# Editing a minibinder against adenylate cyclase

The target, adenylate cyclase: MSKMLEIEYKSMLTEKEYDQWIQHYQLEPKDFTVQTNIYFDTPDFQLAKKNCGLRIRLLDTYAEYTLKTPEVAGRLETTDTLTMEKVDSYLNQHVLPTSGAVFQKLSELNIDPKLLIETGKLTTKRAEFKVAEGLLAIDQSFGENLHDFELELEVADATVGKIAFEQFLEAHFLPYRPAKNKIQRMIESKD

The starting 64-residue minibinder: SSIINSIRLEQIRVLIEMLADEIPRLRRANGADDRESVIANIIELLGQLAALLRRIADSERRRS

Predicted starting complex, target first:
Amino acid sequence: MSKMLEIEYKSMLTEKEYDQWIQHYQLEPKDFTVQTNIYFDTPDFQLAKKNCGLRIRLLDTYAEYTLKTPEVAGRLETTDTLTMEKVDSYLNQHVLPTSGAVFQKLSELNIDPKLLIETGKLTTKRAEFKVAEGLLAIDQSFGENLHDFELELEVADATVGKIAFEQFLEAHFLPYRPAKNKIQRMIESKD
Amino acid sequence: SSIINSIRLEQIRVLIEMLADEIPRLRRANGADDRESVIANIIELLGQLAALLRRIADSERRRS
Repeated sequence: MSKMLEIEYKSMLTEKEYDQWIQHYQLEPKDFTVQTNIYFDTPDFQLAKKNCGLRIRLLDTYAEYTLKTPEVAGRLETTDTLTMEKVDSYLNQHVLPTSGAVFQKLSELNIDPKLLIETGKLTTKRAEFKVAEGLLAIDQSFGENLHDFELELEVADATVGKIAFEQFLEAHFLPYRPAKNKIQRMIESKD
Repeated sequence: SSIINSIRLEQIRVLIEMLADEIPRLRRANGADDRESVIANIIELLGQLAALLRRIADSERRRS
């Protein structure tokens, strides 16, 4: 279990820009992980309306159950670690955990876990490494009617974070391409 | 019935795409060190693919 503040900025990349990043940082297969996020919300999008996000992230041998909630600066990530056996059971039974830190946080938000349904699934090839400005992630993501490339920069300090992000993009000759978060993009693609 | 195995198959598809990207690098490799690096990447990817397939096979045995 953990709770961590995340201050993160995102910009979409073209495929050409993504390829240039691979070449610039000389990224190799060992620098990437392949992960799958399964996203959840109520049918009336109660979490999205509160600027929250709920996911199970499948890694090689375990999963992370994470709720992101807004803070004055950034978002609080509340995470429970799950075994693959438990995740398989939850997904096949269409239920979510009724204990742990995420469950407690959902209860504080008055979200009934029985109302939560899968809203989308996204498999991502991710390279993540430290740069001067923070923790950089370069993503190629695959979902139903979705295939895109994204840059994410996580910073330690909100007071300089947005400016640092804008300067980072400028230094690499990248235009800022705002996008709705991955949950919103998947929801809109289903309409 | 195994949603996890369905997801593992999609992860395998992504790994196969990564493997396919290494082939042009092998053609462009300049010298033995560069070629050895590309081959090492291919071996690493094949290892990850084998691990996912093994987990699927183990999961199918437990269900049957």

The binder's first helix lay across the target's strands. At one end, binder I3, I4 and I7 met a largely hydrophobic patch including target I38, L58, V87 and L91. Midway, binder Q11 hydrogen-bonded to target T36, and V14 rested against target V34 and F142. Farther along, binder M18 and the second helix's N41 and L45 gathered around target P29.

All structures and outcomes here were computed, not measured. Each trial was compared with the best design so far, called the working design.

## Trial 1: I3L

I'd call I3L neutral for predicted binding. Leucine touched target L91 and N92 just as isoleucine had, suggesting that either shape suited this spot. The starting sequence remained the working design.

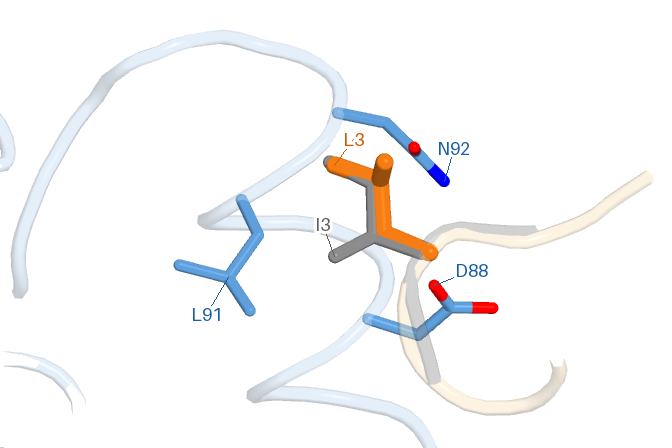
I3L beside target D88, L91 and N92, with the old side chain gray, the new one orange and target residues blue. Each close-up shows one of several predicted models, with close polar atoms joined by dashes; the text counts only contacts that most of the models share.

## Trial 2: I3E+I7R+R55Y

The computed verdict on I3E+I7R+R55Y was strongly destabilizing for binding, and it was dropped. Binder E3 stayed against target L91. Binder R7 formed a salt bridge with target E118 but lost isoleucine's contacts with T36 and L58, while Y55 traded a salt bridge to target D60 for contact with T61. Putting charges on a hydrophobic patch may have been costly, though no edit was isolated.

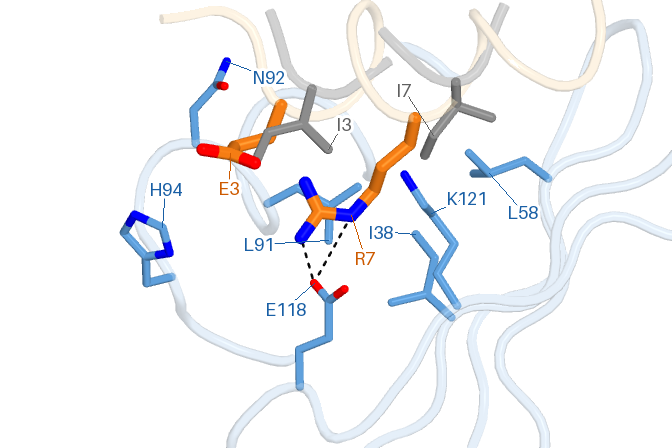
I7R and I3E near target I38, L58, L91, N92 and E118.

## Trial 3: S1L+Q11K+L45F

As a set, S1L+Q11K+L45F was predicted to bind far less tightly and was discarded. The variant could not be placed reliably on the target, so its contacts were unknown. Binder Q11 had bonded to target T36 and L45 had leaned on target P29; disturbing either could have mattered.

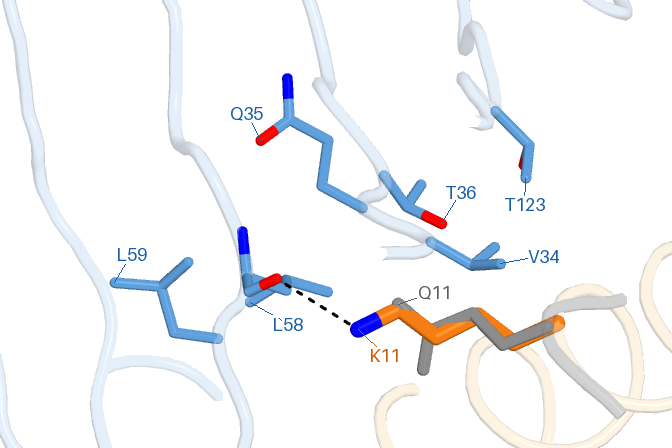
Q11K near target V34, Q35 and T36.

## Trial 4: I3W+M18E+S37V

I'd call I3W+M18E+S37V a loser for predicted binding, and it was not kept. Binder W3 reached target I38, and V37, like serine, only grazed target E28. Binder E18 formed a salt bridge with target K125 but gave up methionine's contacts with P29 and F32. That lost nonpolar cover may have outweighed the new charge pair.

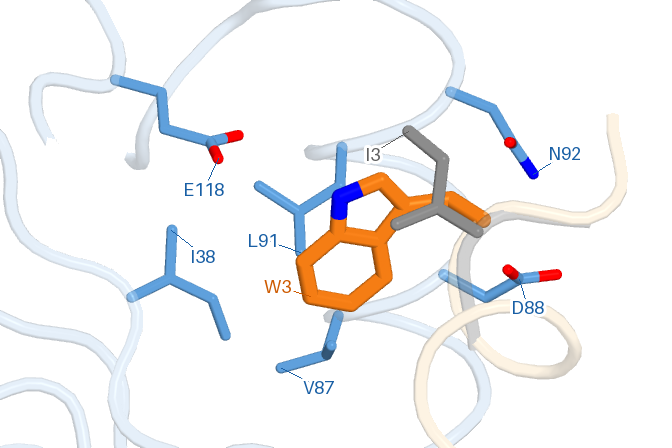
I3W near target I38, L91 and N92.

## Trial 5: N41T

The modelled effect of N41T was strongly destabilizing for binding, so asparagine stayed. It had rested against target P29, which threonine only brushed. Binder M18 and E22 also lost P29, although E44 gained it, suggesting that this small edit shifted how the helices sat.

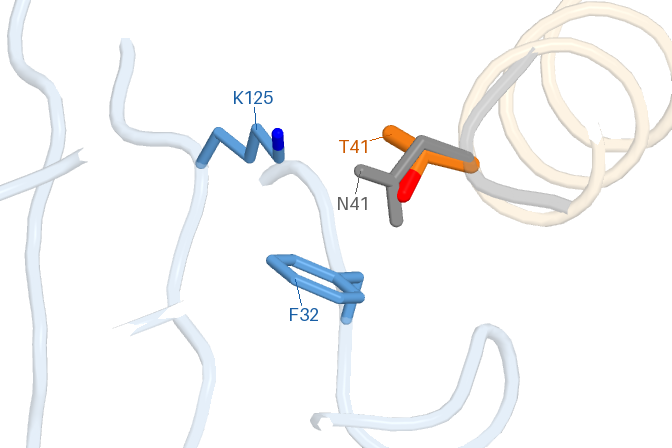
N41T near target F32 and K125, with the old binder laid onto the new pose.

## Trial 6: S1Q

Taken alone, S1Q was expected to bind about as tightly as the working design, which stood. Both serine and glutamine merely skimmed target N92, so the binder's tip probably contributed little.

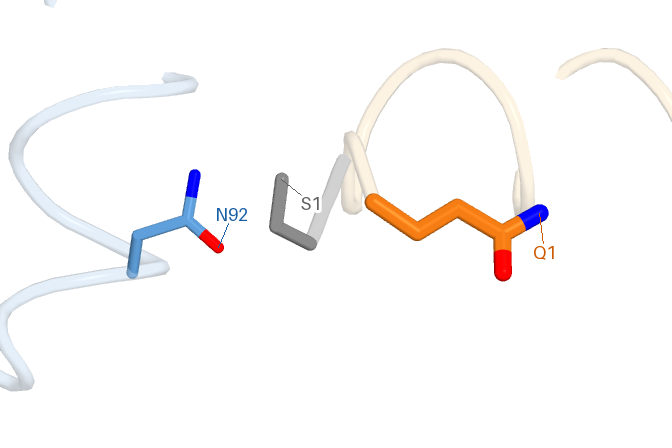
S1Q beside target N92.

## Trial 7: N41I

I'd call N41I a heavy loser for predicted binding, and it was set aside. Isoleucine kept the contact with target P29, while target T123 exchanged binder E10 for V14. Those contacts hardly explained the drop. Threonine and isoleucine both branch close to the backbone, a shape this site may not accommodate.

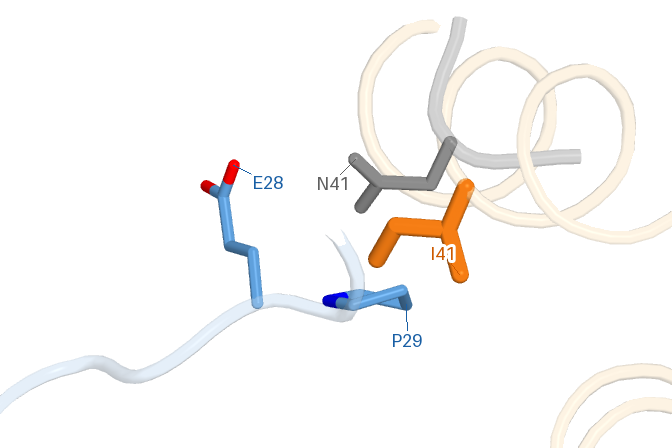
N41I beside target E28 and P29.

## Trial 8: Q11D

The computed verdict on Q11D was strongly destabilizing for binding, so it was dropped. Aspartate retained both the contact with target V34 and the hydrogen bond to T36, leaving the loss unexplained by contacts. Partly burying a negative charge, which prefers water, was one possible cost.

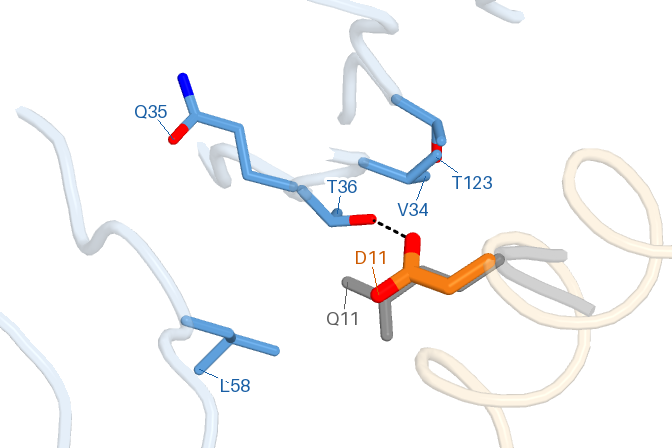
Q11D near target V34, T36 and L58.

## Trial 9: R55H

On its own, R55H was predicted to bind about as well as the working design and was not adopted. A hydrogen bond to target D60 replaced the salt bridge, implying that the charge pair was dispensable.

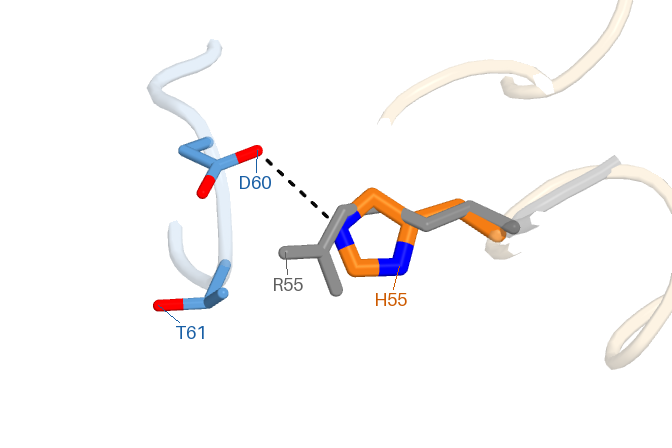
R55H beside target D60 and T61.

## Trial 10: Q11H

I'd call Q11H a winner for predicted binding, and it became the working design. Histidine preserved the contact with target V34 and the hydrogen bond to T36, and added contact with Q35. Binder V14 also reached target K125. The flat, usually uncharged ring plausibly covered more of the strand while still satisfying the threonine's hydroxyl.

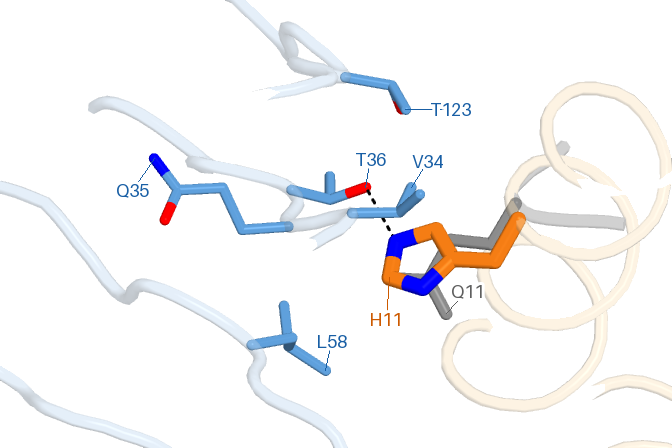
Q11H near target V34, Q35 and T36.

## Trial 11: R8S+V14A+M18L

In the model, R8S+V14A+M18L was strongly destabilizing for binding and was discarded. No dependable bound arrangement emerged. Binder R8 had only grazed target M84, but V14 had covered target V34, K125 and F142, and M18 had met target P29, F32 and K125. Shortening those central side chains was a plausible but unproven cause.

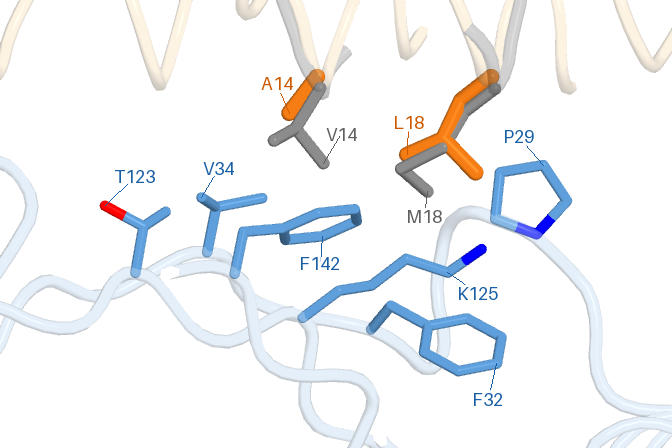
M18L and V14A near target P29, F32, V34 and F142, with the variant laid onto the earlier design's pose.

## Trial 12: I3R+I4L+E10T

Together, I3R+I4L+E10T was expected to bind about as tightly as the working design, which stayed. Binder R3 gained a salt bridge to target E118 but sat near the like charge of K121. Binder L4 lost target L58, while T10 settled closer against target T123. Gains and losses may have cancelled.

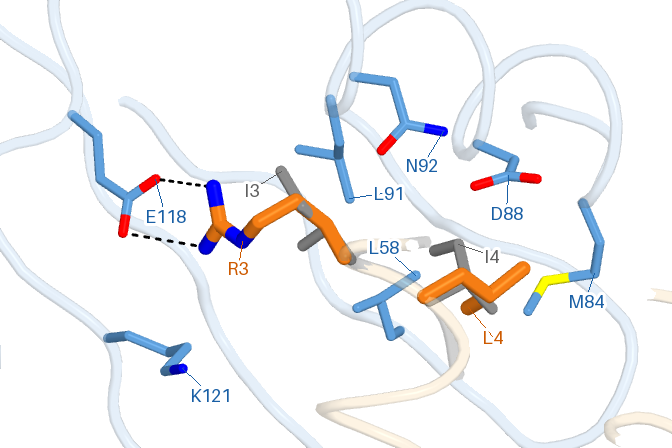
I3R and I4L near target L58, D88, L91, E118 and K121.

## Trial 13: L15K+D21E+E44Y

I'd call L15K+D21E+E44Y a winner for predicted binding, and all three edits entered the working design. Binder K15 lay more fully against target V34 than leucine had, and E21 just reached target K125. Where glutamate had made no lasting contact, binder Y44 met target P29 and K30, although R55 lost its salt bridge to target D60. Aromatic rings often stack well against proline, but the credit belonged to the set.

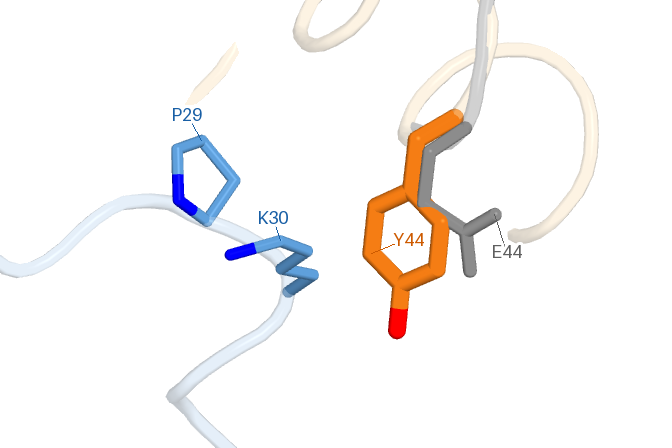
E44Y beside target P29 and K30.

## Trial 14: E10T+S37R+R55Q

The computed verdict on E10T+S37R+R55Q was neutral for binding, and the working design stood. Binder T10 kept target T123, R37 made fuller contact with target E28, and Q55 remained marginal near target D60 and T61. Binder K15 also paired with D60, yet these additions brought no evident benefit.

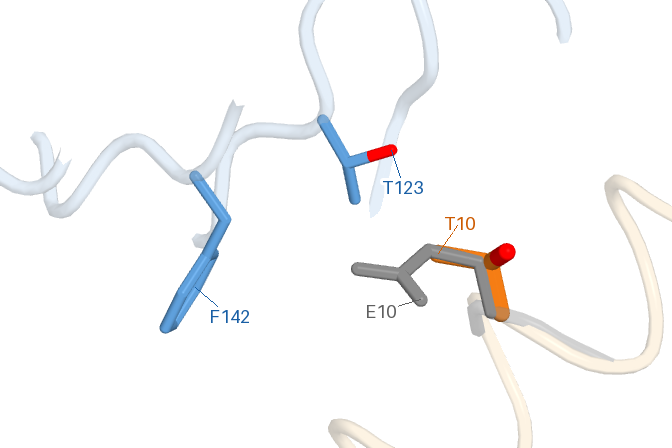
E10T near target T123 and F142.

## Trial 15: I4L

By itself, I4L was predicted to match the working design in binding and was not kept. Leucine held target M84 and D88 but lost L58 and V87. New contacts from binder K15 and L52 to target D60 may have compensated.

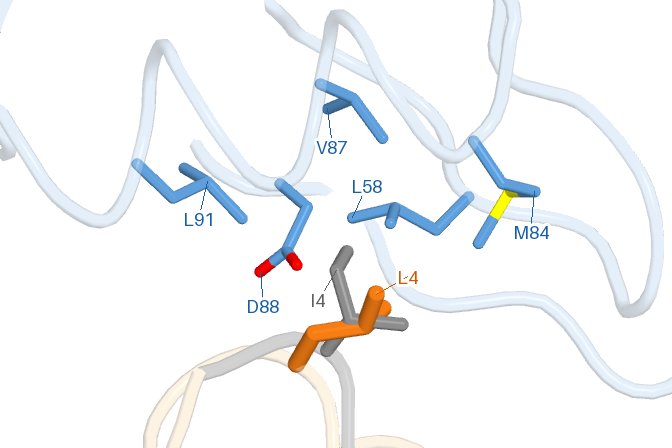
I4L near target L58, M84, V87 and D88.

## Trial 16: S2H+E10N+V14Y

I'd call S2H+E10N+V14Y a loser for predicted binding, and it was dropped. Binder H2 lost serine's hydrogen bond to target D88, while N10 gained one to target T123. Binder Y14 kept target V34 and F142 but exchanged K125 for T123. The bulky ring may have displaced the helix, though the other edits could also have been responsible.

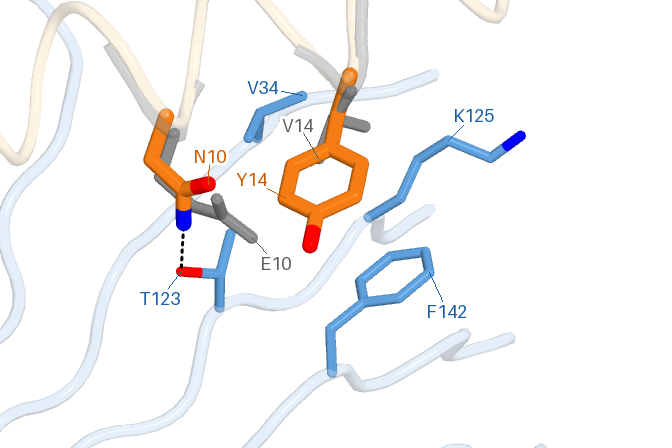
V14Y and E10N near target V34, T123, K125 and F142.

## Trial 17: H11L

The modelled effect of H11L was destabilizing for binding, so histidine stayed. Leucine still touched target V34 and Q35 but could not hydrogen-bond to T36. That bond probably helped, although the earlier aspartate result suggested it was insufficient alone.

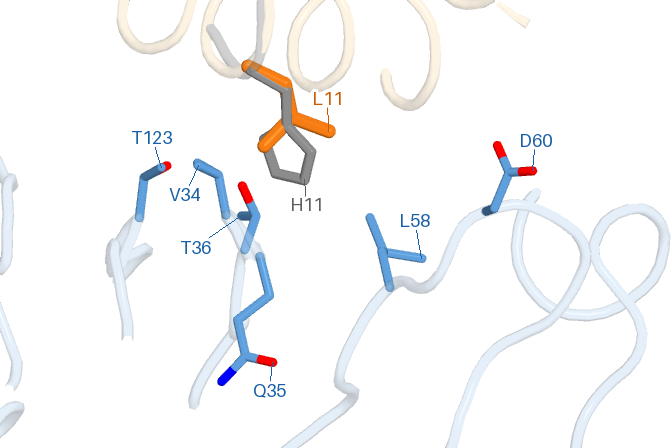
H11L near target V34, Q35 and T36.

## Trial 18: H11F+Y44L+L45A

In combination, H11F+Y44L+L45A was expected to bind far less tightly and was discarded. Binder F11 extended its contacts to target L59 but lost the hydrogen bond to T36. Neither L44 nor A45 maintained contact with the target, and binder N41 slipped off target P29. Losses at both sites may have added up.

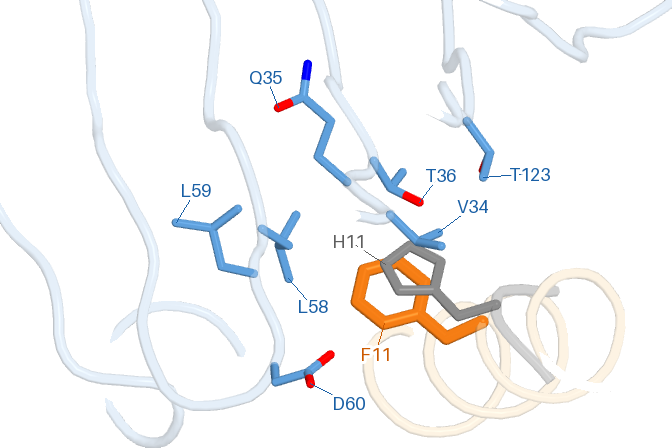
H11F near target V34, Q35, T36 and L59.

## The final design

The best design overall carried Q11H+L15K+D21E+E44Y: SSIINSIRLEHIRVKIEMLAEEIPRLRRANGADDRESVIANIIYLLGQLAALLRRIADSERRRS

It was predicted to bind far better than the start, with a confidently modelled interface.

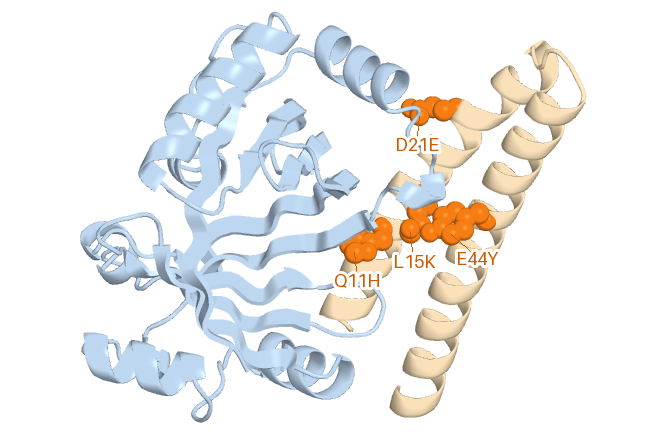
The final complex, with the target pale blue, the binder pale orange and side chains that differ from the start as orange spheres.

## What this target wants

The predictions favored a mostly nonpolar face on the binder's first helix: I3, I4 and I7 over the patch around target L58 and L91, V14 against target V34 and F142, and M18 against target P29 and F32. Leucine was tolerated at binder position 3 or 4. At position 11, they favored histidine, a ring that could also hydrogen-bond to target T36, over glutamine, aspartate or leucine.

Around target P29, they favored binder N41, which also hydrogen-bonded to target E28 in the final model, alongside Y44 and L45. The support for Y44 came only from combined edits, as did that for K15 and E21. Binder positions 1 and 55 appeared forgiving.

The clearest things to avoid were aspartate at position 11 and threonine or isoleucine at 41. Combined edits also cautioned against charge at 7 or 18, resizing 14, and trimming 44 and 45. Extra salt bridges were no reliable route to better predicted binding.